# Tuning a minibinder against a Neisseria ParB/Sulfiredoxin domain

The surface to be covered is a largely nonpolar patch of helices, with a short proline-bearing strand alongside and charged residues at its edges. It belongs to a ParB/Sulfiredoxin domain-containing protein from Neisseria, and a 91-residue minibinder meets it with helices 1 and 4.

Target: MVTAKTSYLTLQKSVSIPAVARYTALIERGSIAPPVKMDGNTIVDGNHRMVAGLLCNQIPASTPGTAPLSKPRIPLRDIQPDPIDWW

Starting binder: MKKKKIKNATTLILTLLLFILQVAQVYKEKSEENKEKIIDIFEEYIKEVDPKNRPLLWEVYKSLLLLLRKGGSTEGWKEVFKIILNFFLED

Predicted structure:
């Protein structure tokens, strides 16, 4: 059964829009983003490529990860954009 | 068809992400003149896109007008991103 996109959680408050755009451009060219790490529906690693994939309806493959208990889970729909290129 | 759909969607998403960066820059500059120019540019873009994508762009446009003309903090442009993200997450 396909997981509802509204159920994804993230451990970080923001993503870099230039970085998301870079992954979006790679998807546009037909490249496949590296796998993300997931703990259930919580993104452990790969937030930028996950956001790009979700927007483009080409969700990356996932591998298991462990979300630290100390980090608040935030609904992915609430993640904030950062206009600064983190890379 | 599947590849074409994905490619069309990614081109739209890339354009919107780059547009968000322009809006953020206009907010940082606090330029009311440039806010109106950004709105005009987006209006013209909507007229040139594939009609099937126009309903999303019109929702973004309405929110853009509200946020840019309403005034507010340098954070107001972030609502444009959230509208786009939530639109696609609900699919």
């Amino acid at each position: 059964m396909v997981t509802a996109k509204t159920s994804y959680l993230t451990l970080q408050k923001s993503v870099s829009i230039p970085a998301v755009a870079r992954y979006t451009a790679l998807i546009e060219r037909g490249s496949i983003a590296p796998p993300v790490k997931m703990d259930g529906n919580t993104i452990v690693d790969g937030n930028h490529r996950m956001v790009a994939g979700l927007l483009c309806n080409q969700i990356p493959a996932s591998t298991p990860g462990t979300a630290p208990l100390s980090k608040p889970r935030i609904p992915l729909r609430d993640i904030q954009p950062d206009p600064i290129d983190w890379w | 068809m599947k590849k074409k759909k994905i490619k069309n969607a990614t081109t739209l998403i890339l354009t919107l992400l780059l547009f968000i960066l322009q809006v953020a820059q206009v907010y940082k500059e606090k330029s009311e003149e440039n806010k109106e120019k950004i709105i005009d540019i987006f209006e013209e873009y909507i007229k040139e896109v594939d009609p099937k994508n126009r309903p999303l762009l019109w929702e973004v446009y309405k929110s853009l007008l509200l946020l840019l003309r309403k005034g507010g903090s340098t954070e107001g442009w972030k609502e444009v991103f959230k509208i786009i993200l939530n639109f696609f997450l609900e699919d």

Every structure here, and every gain, loss or tie, is computed rather than measured. Each step mutates the running best and is compared with it.

## Step 1: L85K/D91E

Q: Would the L85K/D91E variant lose grip on the target?

A: Yes, its predicted grip loosens sharply, and no reliable complex emerges. Binder Leu85, on helix 4, lies against target Leu55 and Arg77, while loop residue Asp91 only grazes target Lys5. Lysine plausibly brings an unwelcome positive charge beside that arginine, though neither mutation is tested alone.

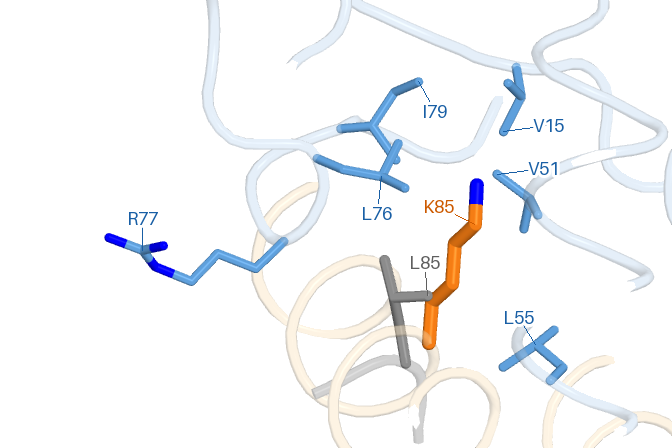
L85K overlaid on the earlier pose near target Leu55 and Arg77, with the old side chain gray, the new one orange and target residues blue. Only one of the repeated predictions is pictured each time, with dashes for its possible hydrogen bonds; the text counts only contacts that most of the models share.

## Step 2: W77Y

Q: Would W77Y be expected to raise or lower binding?

A: Raise it, most likely. On binder helix 4, tyrosine meets target Pro81 and Pro83 just as tryptophan does. Aromatic faces generally suit proline rings, but the unchanged contacts leave the gain unexplained. W77Y joins the running best.

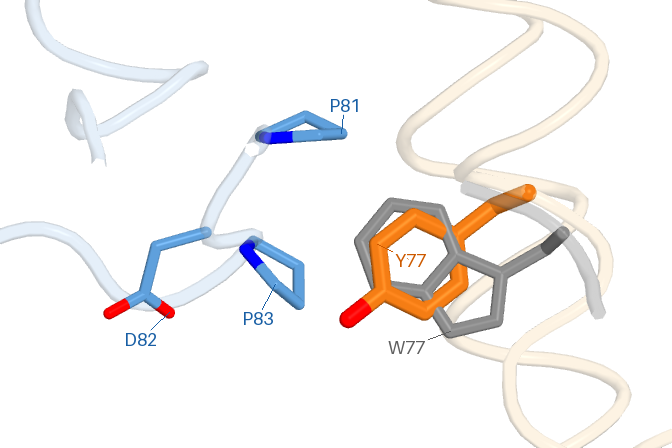
W77Y with target Pro81, Asp82 and Pro83.

## Step 3: K78V/I84M

Q: Does K78V/I84M make the binder less effective?

A: Yes, far less in the prediction, which finds no convincing pose. On binder helix 4, Lys78 rests against target Pro81 and Ile84 brushes target Leu55. Valine has less reach than lysine and suits helices less well, but methionine could also be responsible.

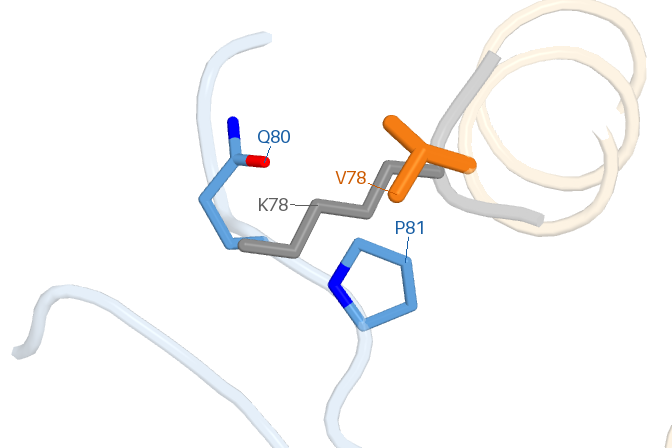
K78V with target Gln80 and Pro81.

## Step 4: L17E/Y77F/E90D

Q: Is binding preserved in L17E/Y77F/E90D?

A: No, predicted binding collapses, leaving the pose uncertain. Binder Leu17, on helix 1, nestles among target Ile17, Val20 and Ala21, where burying a carboxylate should be costly. Binder Tyr77 also loses its hydroxyl, and Glu90, which skims target Thr6, is shortened, so the cause is not isolated.

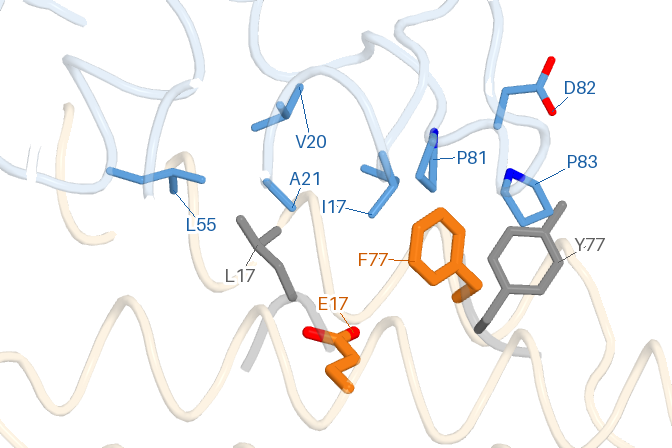
L17E and Y77F overlaid on the earlier pose, with target Ile17, Val20, Ala21, Pro81 and Pro83.

## Step 5: K7H

Q: With K7H, does the binder hold on any differently?

A: Not really; the modelled hold is much the same. Binder Lys7, on helix 1, has no lasting target partner, and histidine only grazes target Glu28, apparently too lightly to matter. Lysine stays.

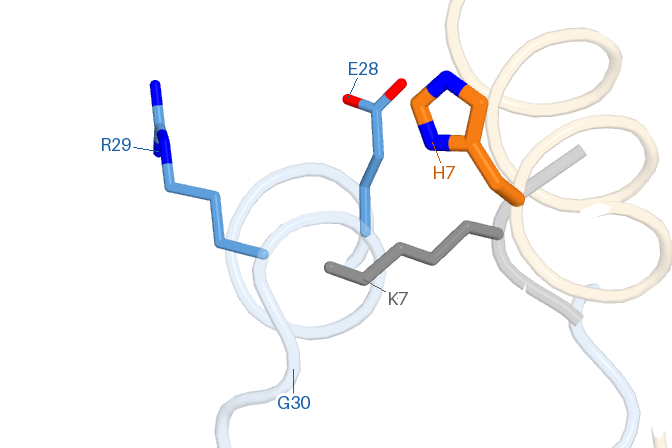
K7H with target Glu28, Arg29 and Gly30.

## Step 6: L14F/L89I

Q: Which way does L14F/L89I shift predicted affinity?

A: Neither way, appreciably. On binder helix 1, Phe14 keeps leucine's contact with target Ala21 and adds Ala25. On helix 4, Ile89 retains target Arg77 but trades Lys5 and Leu54 for Thr6, while binder Ile13 loses target Thr24. Gains and losses may cancel, and neither mutation is kept.

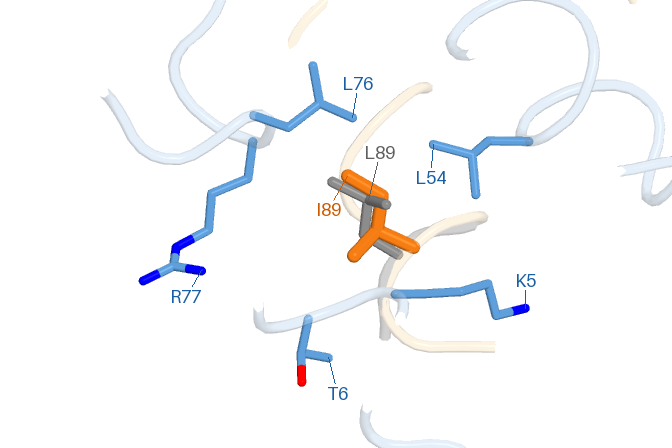
L89I with target Lys5, Thr6, Leu54 and Arg77.

## Step 7: L17F/Y77S/F88M

Q: Would L17F/Y77S/F88M loosen the binder's grip?

A: Yes, drastically in the model, with no dependable pose. Phenylalanine may crowd binder Leu17's spot beside target Val20 and Ala21. Serine removes the binder's ring from target Pro81 and Pro83, and methionine replaces the ring against target Leu55. Any of these could hurt.

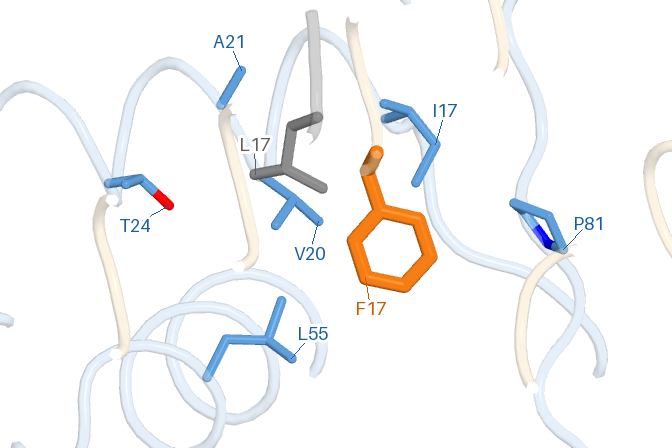
L17F overlaid on the earlier pose, with target Ile17, Val20 and Ala21.

## Step 8: A9Q

Q: Should A9Q raise or lower binding relative to the running best?

A: Raise it, the prediction says. Binder Ala9, on helix 1, makes no steady contact, whereas glutamine hydrogen-bonds to the backbone of target Leu55 and leans against Cys56. Its length and polar tip probably let it reach a partner that alanine cannot. A9Q is carried forward.

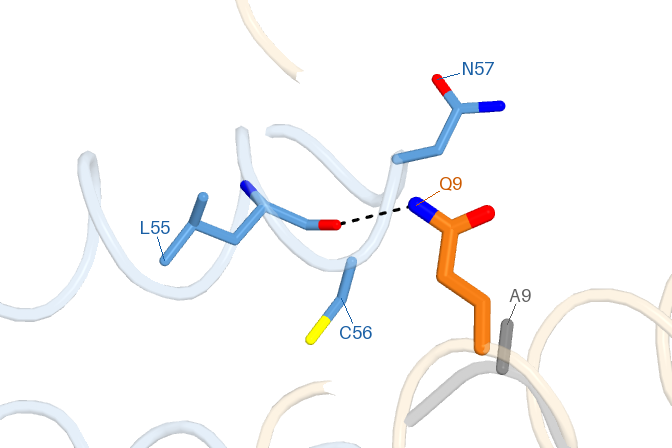
A9Q with target Leu55, Cys56 and Asn57.

## Step 9: Q9S/L21D/E90Q

Q: Does Q9S/L21D/E90Q render the binder less effective?

A: Yes, computed binding is far weaker. Binder Ser9 loses glutamine's hydrogen bond and its contact with target Cys56. Binder Leu21, on helix 1, touches target Ile17, Pro18 and Pro83, but aspartate merely skims Pro83. Binder position 90 still grazes target Thr6, so the other mutations are likelier causes.

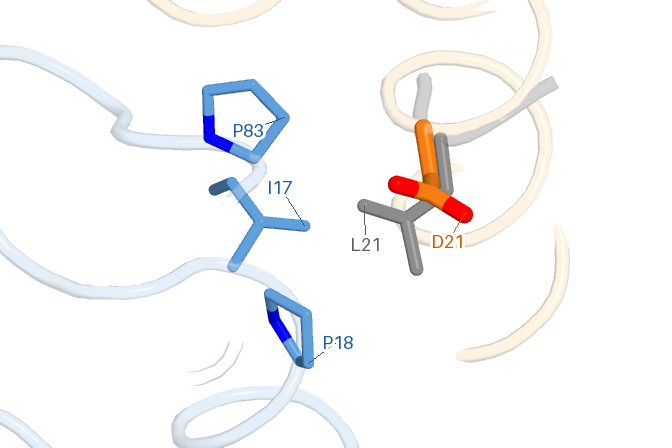
L21D with target Ile17, Pro18 and Pro83.

## Step 10: L89I

Q: Does binding survive L89I on its own?

A: Yes, predicted binding is essentially preserved. Binder Ile89 keeps target Lys5 and Arg77 while letting go of Leu54, suggesting that this contact is dispensable. Leucine stays in the running best.

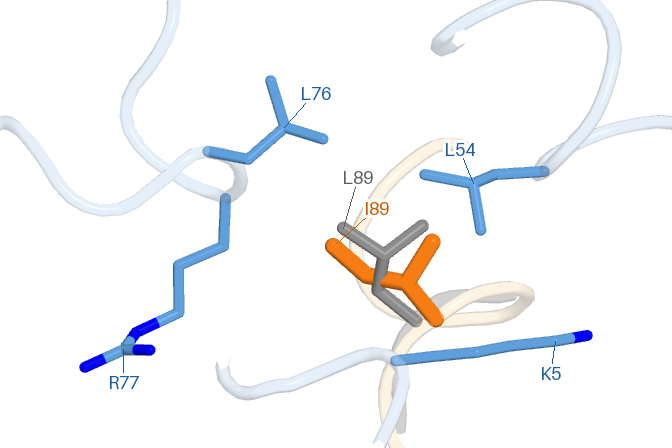
L89I with target Lys5, Leu54 and Arg77.

## Step 11: I13M/I84T

Q: Does swapping in I13M/I84T change the binder's hold?

A: Yes, the modelled hold drops steeply, and the placement becomes unreliable. Binder Ile13, on helix 1, fits against target Thr24, Leu55 and Cys56, a space that may not suit longer, floppier methionine. Binder Ile84 hardly meets the target, but polar threonine could unsettle helix 4.

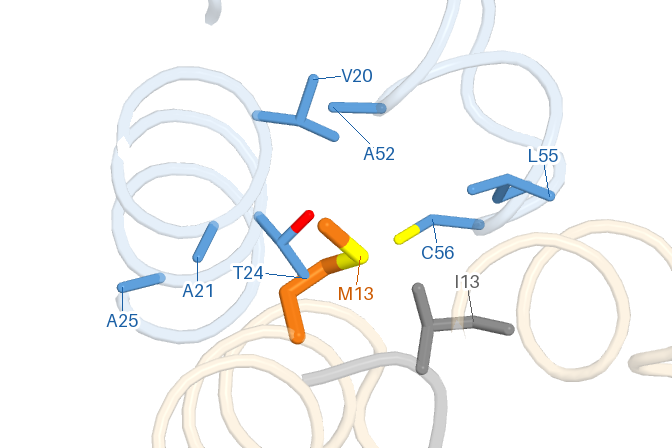
I13M overlaid on the earlier pose, with target Thr24, Leu55 and Cys56.

## Step 12: A24L

Q: In which direction does A24L move affinity?

A: Neither; predicted affinity is about level. On binder helix 1, leucine touches target Pro83 just as alanine does. Elsewhere, binder Leu85 gains target Leu55, while binder Gln9 and Phe81 lose target Cys56 and Ile17, respectively. The extra bulk seems to buy nothing, and alanine stays.

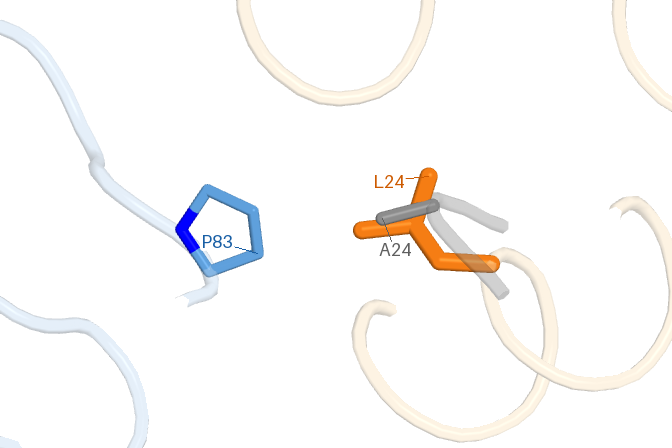
A24L with target Pro83.

## Step 13: T11E/F81K

Q: Would a T11E/F81K binder lose its grip?

A: Yes, by a wide predicted margin, and no trustworthy pose remains. Binder Thr11 hydrogen-bonds to target Glu28, which would probably repel a glutamate. Binder Phe81, on helix 4, covers target Ile17 and Pro81, a greasy spot ill suited to lysine. Either change could explain the loss.

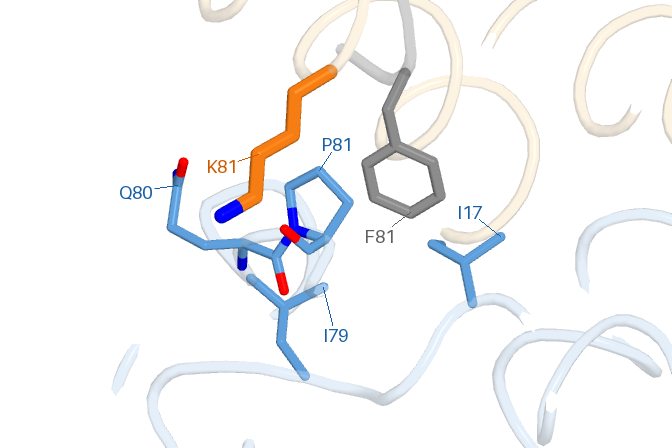
F81K overlaid on the earlier pose, with target Ile17, Ile79 and Pro81.

## Step 14: T10R/L14M/Y77F

Q: Would you expect T10R/L14M/Y77F to raise or lower binding?

A: Lower it, most likely. Binder Thr10, on helix 1, sits against target Ile27, Glu28 and Cys56, but arginine finds no steady partner. Neighboring binder Gln9 also loses its hold on target Leu55 and Cys56. Binder Met14 and Phe77 keep their predecessors' contacts, so suspicion falls on the bulky arginine.

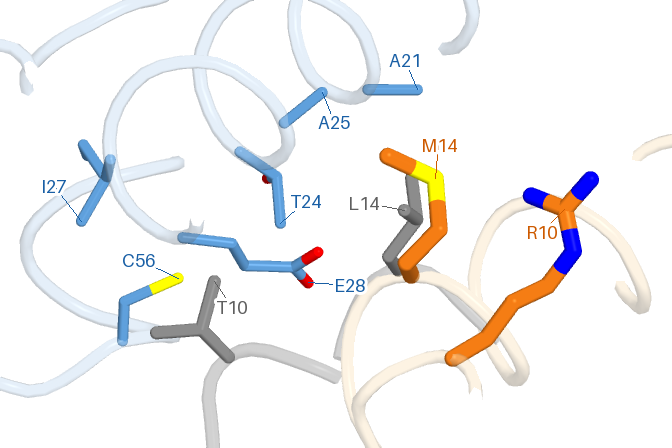
L14M and T10R with target Ala21, Ala25, Ile27, Glu28 and Cys56.

## Step 15: Q9L/T10N/L21F

Q: Is the binder less effective with Q9L/T10N/L21F?

A: Yes, far less by prediction, with no credible pose. Leucine cannot make binder Gln9's side-chain hydrogen bond, asparagine puts an amide beside target Ile27, and phenylalanine may overfill binder Leu21's place by target Ile17 and Pro18. Their effects cannot be separated.

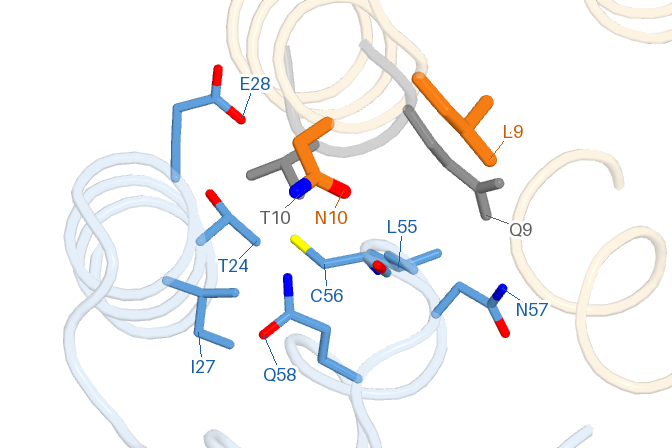
T10N and Q9L with target Ile27, Glu28, Leu55 and Cys56.

## Step 16: T10A/L14R

Q: Is binding preserved with T10A/L14R?

A: Preserved and improved, according to the model. Binder Ala10 keeps threonine's contacts with target Ile27, Glu28 and Cys56. Binder Arg14 gives up leucine's contacts with target Ala21 and Thr24, retains Ala25 and forms a salt bridge with Glu28. That charge pairing is an appealing explanation, though alanine may contribute. Both mutations are carried forward.

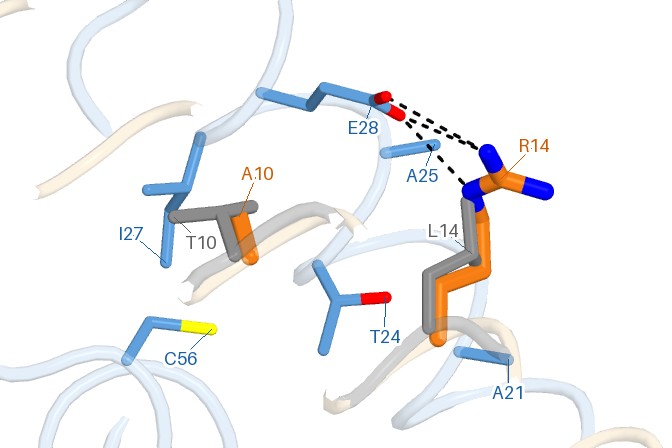
T10A and L14R with target Ala25, Ile27, Glu28 and Cys56.

## Step 17: K2N/F19T/K82F

Q: Does the K2N/F19T/K82F variant hold the target any differently?

A: Yes, it is predicted to hold on better. Binder positions 2 and 19, on helix 1, lack steady target contacts before and after. On helix 4, Lys82 only brushes target Asp78, whereas phenylalanine lies along Asp78, Ile79, Gln80 and Pro81. Binder Lys78 gains a hydrogen bond to target Gln80, and binder Phe81 reaches target Ile79. The broad ring plausibly drives the gain, but it is never tested alone. All three mutations are kept.

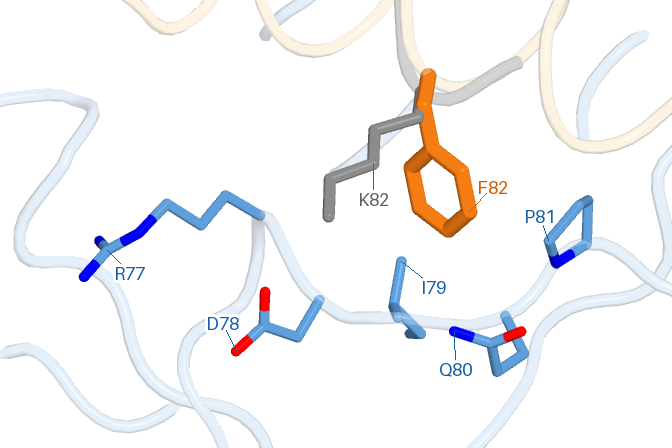
K82F with target Asp78, Ile79, Gln80 and Pro81.

## Step 18: A10M/A24G/L89H

Q: Where does A10M/A24G/L89H send predicted affinity?

A: Steeply downward, leaving the pose in doubt. Methionine may crowd binder Ala10's niche by target Ile27, and glycine removes the methyl facing target Pro83 while making helix 1 more flexible. Binder Leu89 touches target Lys5, Leu76 and Arg77, with a backbone hydrogen bond to Thr6, and polar histidine may fit there poorly. No single cause is established.

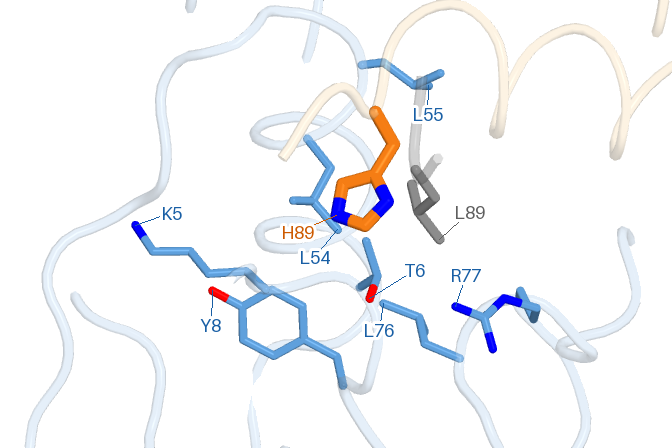
L89H with target Lys5, Thr6, Leu76 and Arg77.

## Step 19: I84V

Q: Would I84V cost the binder any grip?

A: No, its computed grip stays about the same. Binder Val84 skims target Leu55, as isoleucine does. Binder Tyr77 picks up target Ile17, while binder Phe81 loses target Ile17 and Ile79, and binder Leu89 loses its backbone hydrogen bond. The contacts do not readily explain the tie, and isoleucine stays.

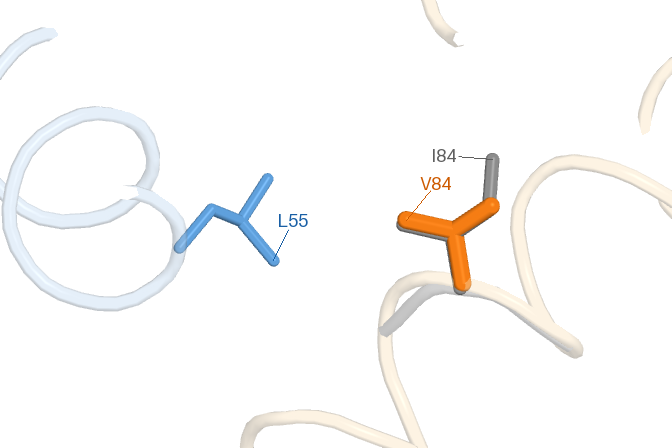
I84V with target Leu55.

## What this target wants

The best design comes from step 17 and carries K2N/A9Q/T10A/L14R/F19T/W77Y/K82F. It has a confidently modelled interface and is predicted to bind far better than the start.

Final binder: MNKKKIKNQATLIRTLLLTILQVAQVYKEKSEENKEKIIDIFEEYIKEVDPKNRPLLWEVYKSLLLLLRKGGSTEGYKEVFFIILNFFLED

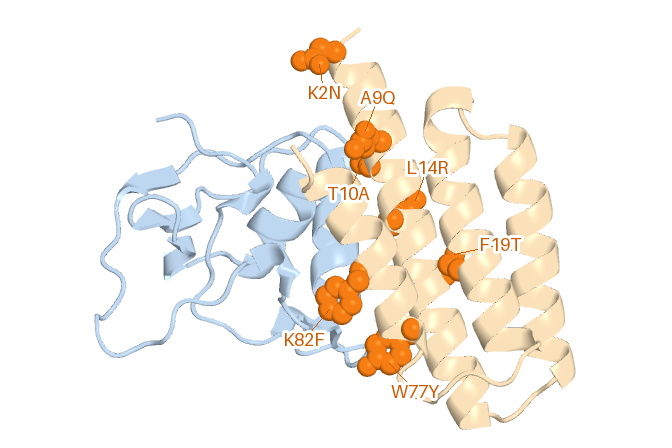
The final complex, with the target pale blue, the binder pale orange and side chains that differ from the start as orange spheres.

On binder helix 1, the predictions favor aliphatic Ile13, Leu17 and Leu21 against the target's nonpolar patch, with a small residue such as alanine at position 10. Polar partners belong at the rim: binder Gln9 for the backbone of target Leu55, and binder Thr11 and Arg14 for target Glu28.

On helix 4, they favor aromatic Tyr77, Phe81 and Phe82 along the target stretch from Asp78 to Pro83, with binder Lys78 reaching target Gln80. Binder Phe88 covers target Leu55, while binder Leu85 and either leucine or isoleucine at 89 meet target Arg77.

The predictions discourage charges at binder positions 17, 21, 81 and 85, long side chains at 10, and removing Gln9's amide. Those warnings come from combined mutations, so each is an inference about which chemistry to avoid.